Changes to a minibinder against Cas2

The target was the bacterial CRISPR-associated endoribonuclease Cas2.

Target sequence: MSRRFYIVSYDVTDDKRRTRVYKALLGYGDRVQYSVFCCQLNPRERVQMETRLRDEIHHDDDQVLVVDAGPVRGAQPEPEVAYVGKTWKPQPRSLVV

Starting binder sequence: MRFTRRDRFELIERLLRRAERYVENGDPSDAAFIYLELAVKIFRARPGEFGDEEDEEDRERDRRLRRRLRRVHRSLRRLRRAQ

The two are predicted to dock like this:
Amino acid sequence: MSRRFYIVSYDVTDDKRRTRVYKALLGYGDRVQYSVFCCQLNPRERVQMETRLRDEIHHDDDQVLVVDAGPVRGAQPEPEVAYVGKTWKPQPRSLVV
Amino acid sequence: MRFTRRDRFELIERLLRRAERYVENGDPSDAAFIYLELAVKIFRARPGEFGDEEDEEDRERDRRLRRRLRRVHRSLRRLRRAQ
């Protein structure tokens, strides 16, 4: 099964939990921006990563966004957005380009 | 290096094209803004983290991406206000 790009963005308010999430994600991918990782994973590794993240966060307070950005090699991606923790709400008025 | 300058451009392009499709469909849903938000975050990553020199073609690509990102942002906001 081929690897896919997963972009993982997290919003974890507690400093200790945030450090544990960061360290967990280092095992799966590369940090590309503050609280944003790019991971190249197969389906088994994605499930392992999500299970690990679920174990580290507080489900009522923390949120993790996982975006499947498609195959590392190959055709255009079919986008899929998944959440761990509470649903991610975008902030379009504060977005700076 | 696992995450390259090429990977950065590819991911921004994929996320941006998805957001552009939402604009084309007149659909300002949260998914469209999420794709745009992530594209912008990756776009703002500094080139020095990649370990090779940025050339003029890289800078021109960045300028084109910035224009597209700004255009999609304006379009999605306009669509949302119209709801």

All structures and outcomes here were predicted rather than measured, and real binding may differ.

E49R left the binder a stronger predicted binder than the starting design. In a binder loop, Glu49 had only grazed target Val32, whereas Arg49 hydrogen-bonded to the backbone of target Arg31. That bond may have outweighed the cost of bringing two positive charges together. This design became the running best.

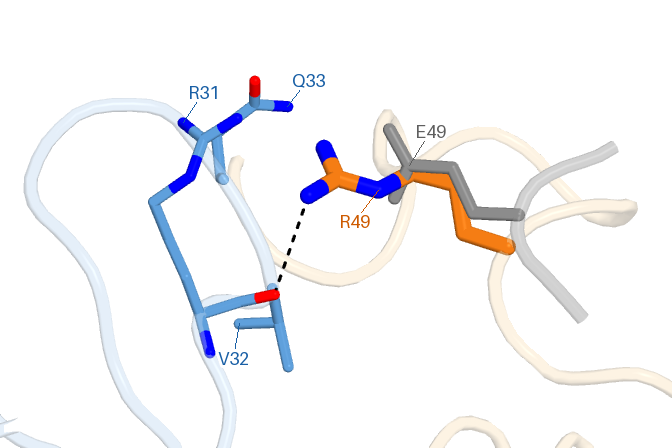
E49R beside target Arg31, Val32 and Gln33, with the old side chain gray, the new one orange and target residues blue. Here and below, any dashes link polar atoms that lie close in one sampled model; the discussion ignores those that don't recur across predictions.

Given Y35F and R44K together, the binder was predicted to bind better still. In helix 2, Phe35 gave up the tyrosine's hydrogen bond to the backbone of target Pro79 but stayed against Pro79 and Val81, nonpolar partners suited to a plain ring. Lys44 bonded to the backbone of target Val96, which Arg44 had only brushed. Either change could have been responsible, and both were kept.

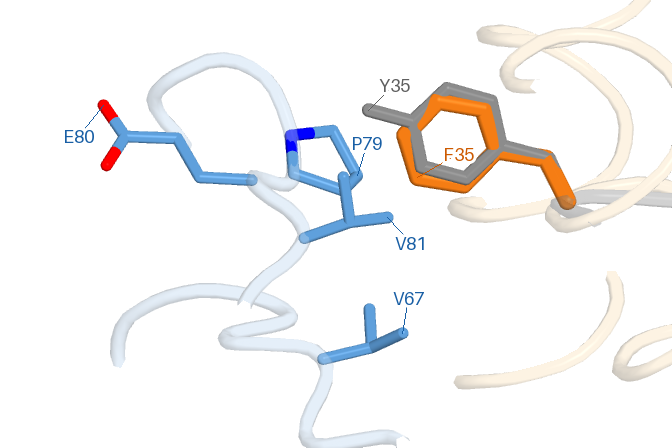
Y35F with target Val67, Pro79 and Val81.

R18A improved predicted binding and was carried forward. In helix 1, Arg18 had lain against target Glu78 and Pro79, forming a salt bridge with the glutamate. Alanine kept only the Pro79 contact, but binder Ile34 now reached target Val81, and binder Phe35 reached target Val67. Removing the long side chain may have let helix 2 settle onto this hydrophobic surface.

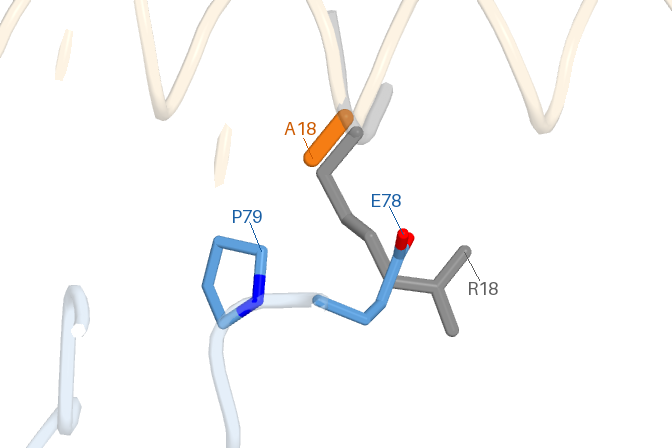
R18A with target Glu78 and Pro79.

What L38A did to modelled binding, relative to the running best, was essentially nothing. Leu38 in helix 2 had covered Ile7, Leu65 and Val67 on the target's strands. Alanine held none of them, and some contacts elsewhere disappeared too, so the contacts did not explain the tolerance. Leucine stayed.

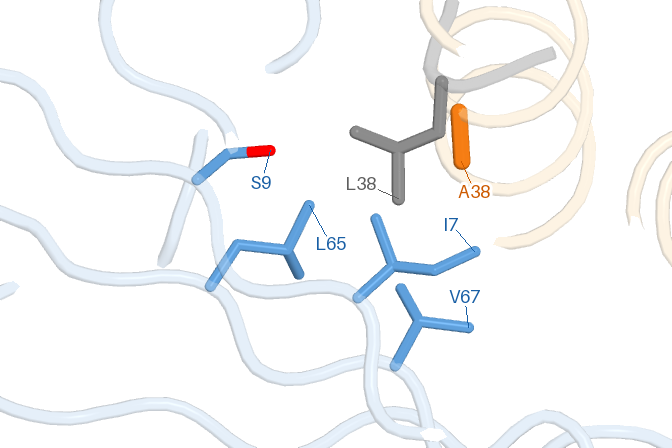
L38A with target Ile7, Leu65 and Val67.

Introducing L11I and L36F brought a decline in predicted binding, and neither was kept. In helix 1, Ile11 retained the leucine's contacts with target Phe5 and Ile7 but lost Cys38. In helix 2, Phe36 added target Val97 to the existing Leu95 contact. The branching of isoleucine or the bulk of phenylalanine may have fitted poorly, but their effects could not be separated.

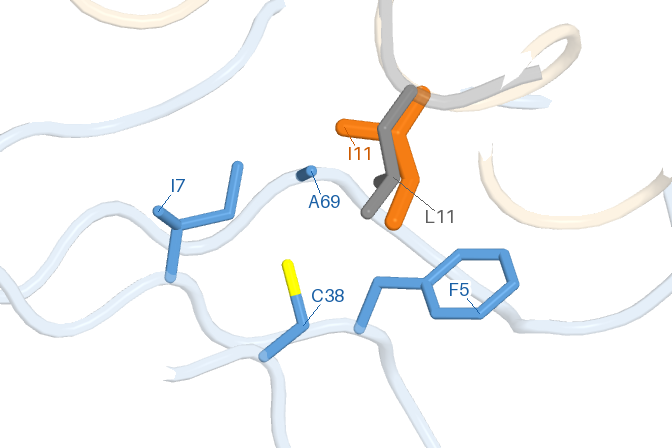
L11I with target Phe5, Ile7 and Cys38.

In terms of computed binding, R49F was neither a gain nor a loss. In the running best, the binder's Arg49 no longer held a lasting contact, while phenylalanine rested on target Val32. The backbone bond seen earlier was therefore probably not an anchor, and a nonpolar contact seemed to offer no advantage. Arginine remained.

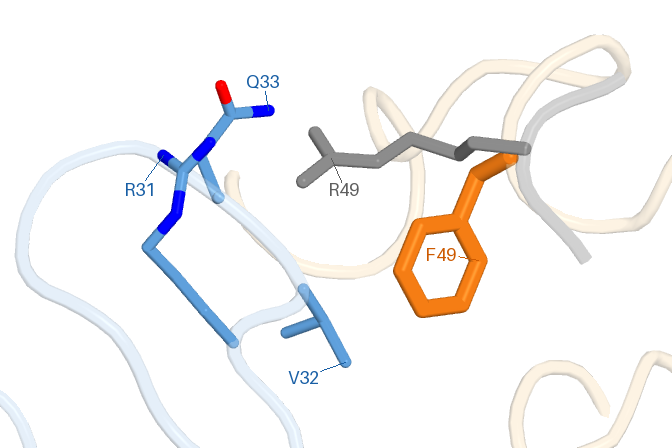
R49F with target Arg31, Val32 and Gln33.

Y22F left an equally good binder in the prediction and was set aside. Tyr22 in helix 1 had only skimmed target Glu78, and phenylalanine found no regular partner, suggesting that the hydroxyl contributed little.

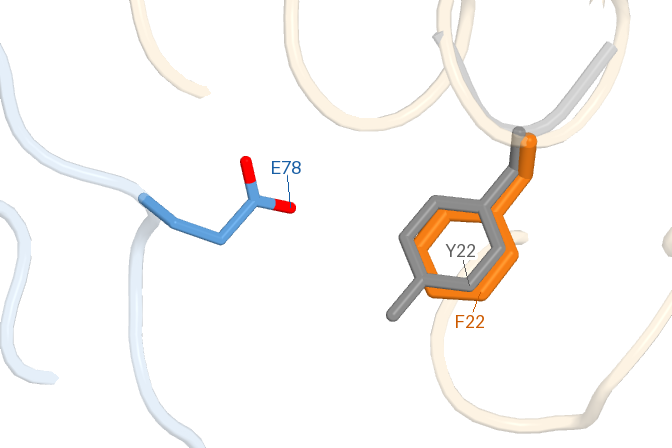
Y22F with target Glu78.

With E10D and L15F, the binder was expected to bind no differently. In helix 1, the shorter Asp10 lost the glutamate's hydrogen bond to target Gln76. Phe15 extended the leucine's contact with target Ile7 to Val67, Ala69 and Pro79, but binder Phe35 lost target Val67 and binder Leu11 lost target Cys38. Gains and losses may have cancelled, and neither change was kept.

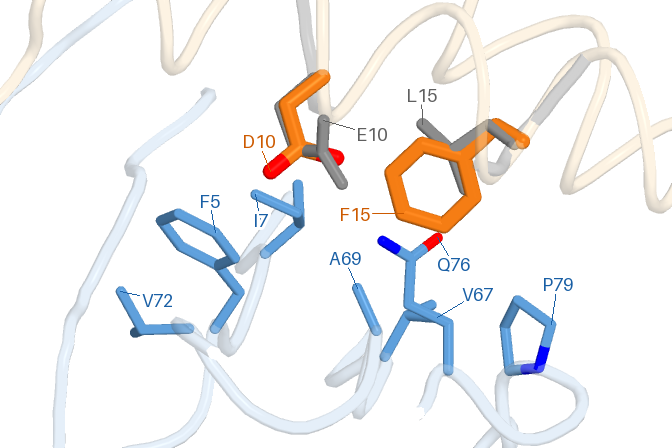
L15F and E10D with target Ile7, Val67, Ala69, Gln76 and Pro79.

I42M had no appreciable effect on predicted binding and was dropped. In helix 2, methionine touched target Ile7, as isoleucine had, and stretched to Val32, while binder Leu11 lost target Cys38. The longer side chain seemed merely to redistribute the hydrophobic contact.

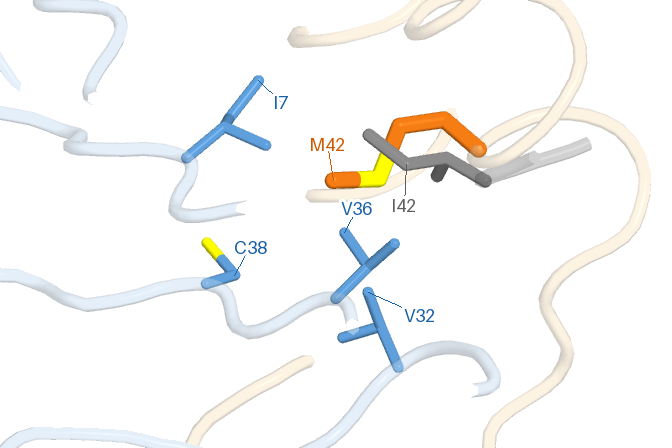
I42M with target Ile7, Val32 and Cys38.

Relative to the running best, F50M did essentially nothing to computed binding. Neither side chain at this binder loop position consistently reached the target, which probably explained the indifference. Phenylalanine stayed.

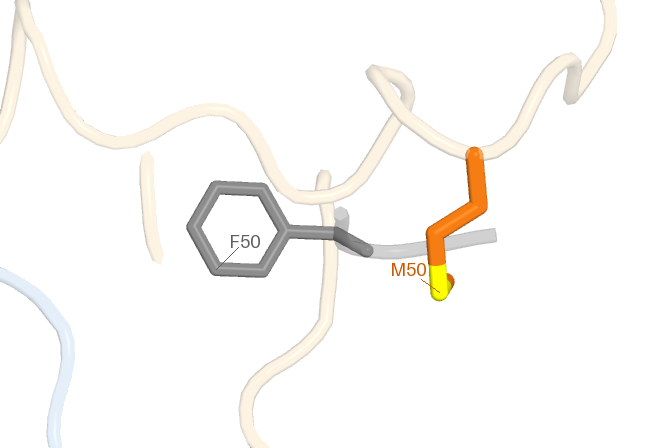
F50M, with the old binder laid onto the new pose and no target residue near enough to draw.

Introducing R49F alongside R70K produced no shift in predicted binding. The loop's Phe49 lay against target Arg31 and Val32, where arginine had been unengaged. In helix 3, Lys70 still touched target Val97 but lacked the hydrogen bond that Arg70 had made to its backbone. Since R49F alone had been neutral, that bond appeared dispensable. Neither change was adopted.

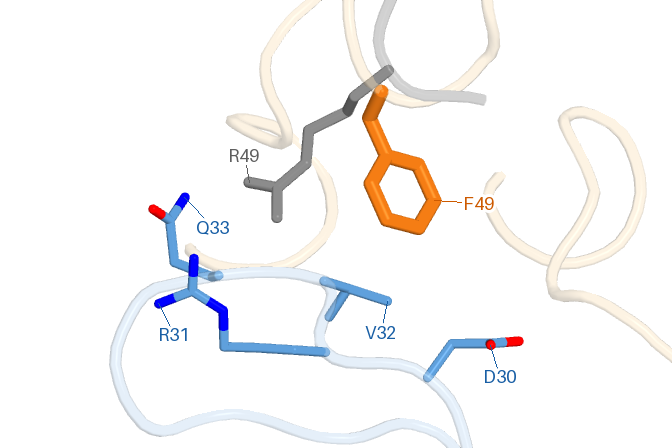
R49F with target Asp30, Arg31, Val32 and Gln33.

For modelled binding, E37M was neither a step forward nor a step back. Glu37 in helix 2 had contacted target Pro90 and Leu95 and bonded to the backbone of Gln91. Methionine leaned on target Trp88 instead, and binder Ile34 lost target Pro90. The new nonpolar contact may have offset these losses, and glutamate was retained.

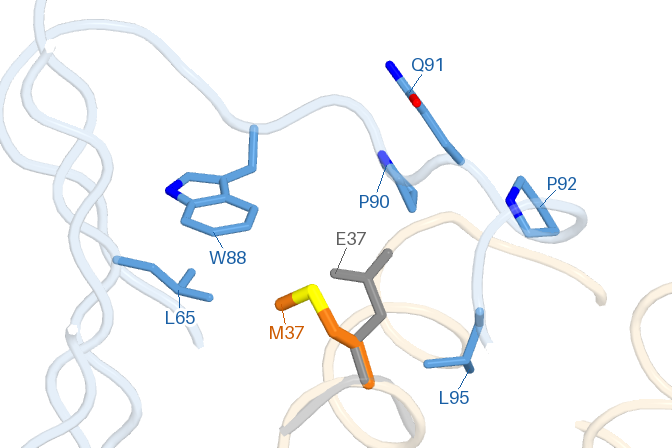
E37M with target Trp88, Pro90, Gln91 and Leu95.

M1F left the binder about as strong in the prediction and was not kept. At the binder's N terminus, methionine had touched target Asp30, and the ring also reached Gly29, Cys38 and Gln40. Binder Arg2 lost its backbone hydrogen bond to target Asp30, possibly offsetting the wider coverage.

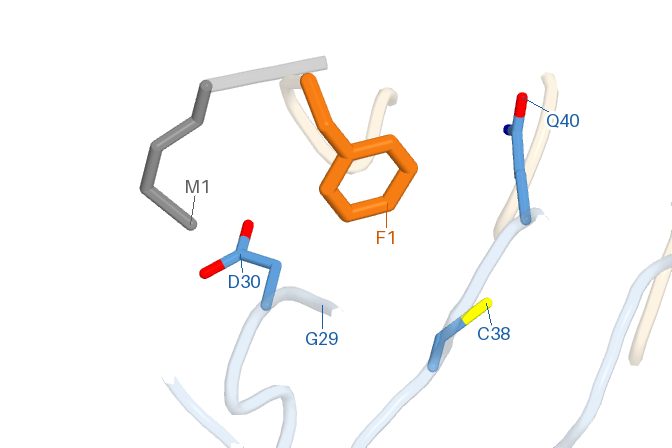
M1F with target Gly29, Asp30, Cys38 and Gln40, the old binder laid onto the new pose.

Given E37Y, the binder was predicted to bind much as before, so glutamate stayed. Like methionine, tyrosine exchanged the contacts with target Pro90, Gln91 and Leu95 for one with Trp88. This position apparently accepted either a polar link to the backbone or a large side chain against the tryptophan.

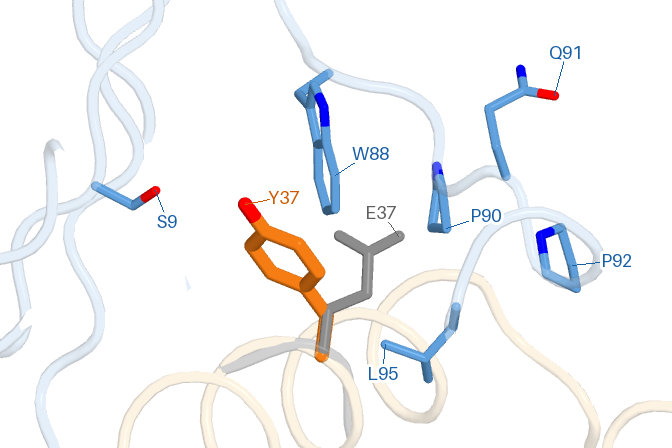
E37Y with target Trp88, Pro90, Gln91 and Leu95.

D7G and F33L together weakened predicted binding and were discarded. Asp7 in helix 1 had rested on target Phe5 and hydrogen-bonded to Gln40. Glycine did neither, and it also tends to destabilize helices. In helix 2, Leu33 preserved the phenylalanine's contacts with target Pro90 and Pro92, though with a smaller surface. The visible losses lay mainly at position 7, but neither change was tested alone.

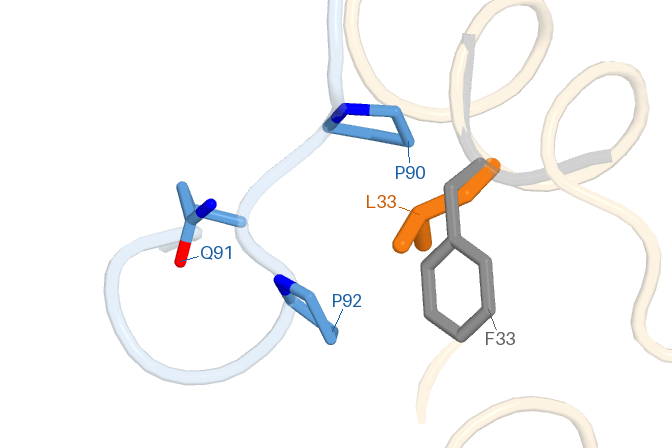
F33L with target Pro90, Gln91 and Pro92.

What F3Q did to predicted binding was reduce it, and the running best stood. In the binder's N-terminal loop, Phe3 had nestled against target Asp30, Val32 and Cys38 and made a backbone hydrogen bond to Asp30. Polar glutamine lost all of this, suggesting that the ring both covered a partly hydrophobic patch and held the backbone in place.

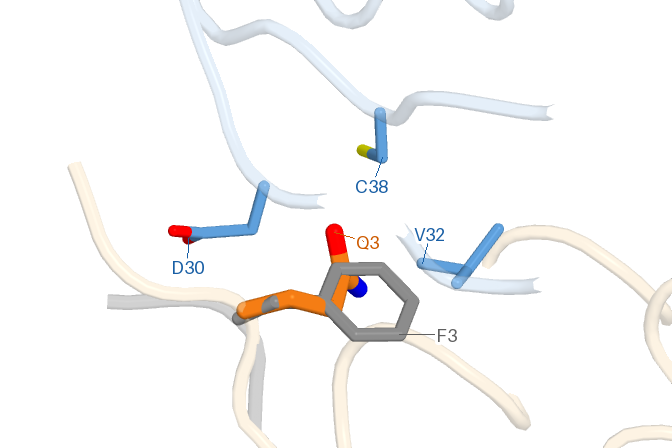
F3Q with target Asp30, Val32 and Cys38.

The best design overall carried R18A, Y35F, R44K and E49R. It was predicted to bind far better than the start, with a confidently modelled interface.

Final binder sequence: MRFTRRDRFELIERLLRAAERYVENGDPSDAAFIFLELAVKIFKARPGRFGDEEDEEDRERDRRLRRRLRRVHRSLRRLRRAQ

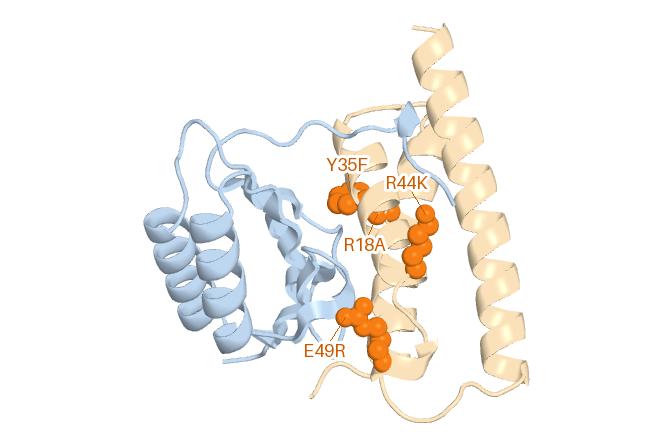
The final complex, with the target pale blue, the binder pale orange and the side chains that differ from the start as orange spheres.

The predictions favored a hydrophobic binder face against the target's strands: Phe3 on target Val32 and Cys38, Leu11 on target Phe5, Ile7 and Cys38, and Ile34 and Phe35 across target Leu65, Val67 and Val81. A small residue at binder position 18 was preferred even at the cost of a salt bridge. Along the target's tail, from Pro90 to Val97, binder Phe33, Leu36 and Val40 supplied nonpolar contact. Binder Arg14, Lys44 and His73 hydrogen-bonded to the target's backbone, although Lys44 was favored only jointly with Phe35 and the other two were never varied. At binder position 49, arginine was preferred to glutamate, and phenylalanine served equally well.

The predictions argued against replacing binder Phe3 with a polar residue such as glutamine, and against the pairs D7G with F33L and L11I with L36F. Binder positions 22, 37, 38 and 50 tolerated the changes tried, while reaching more target residues from positions 1, 15 or 42 brought no predicted gain in these designs.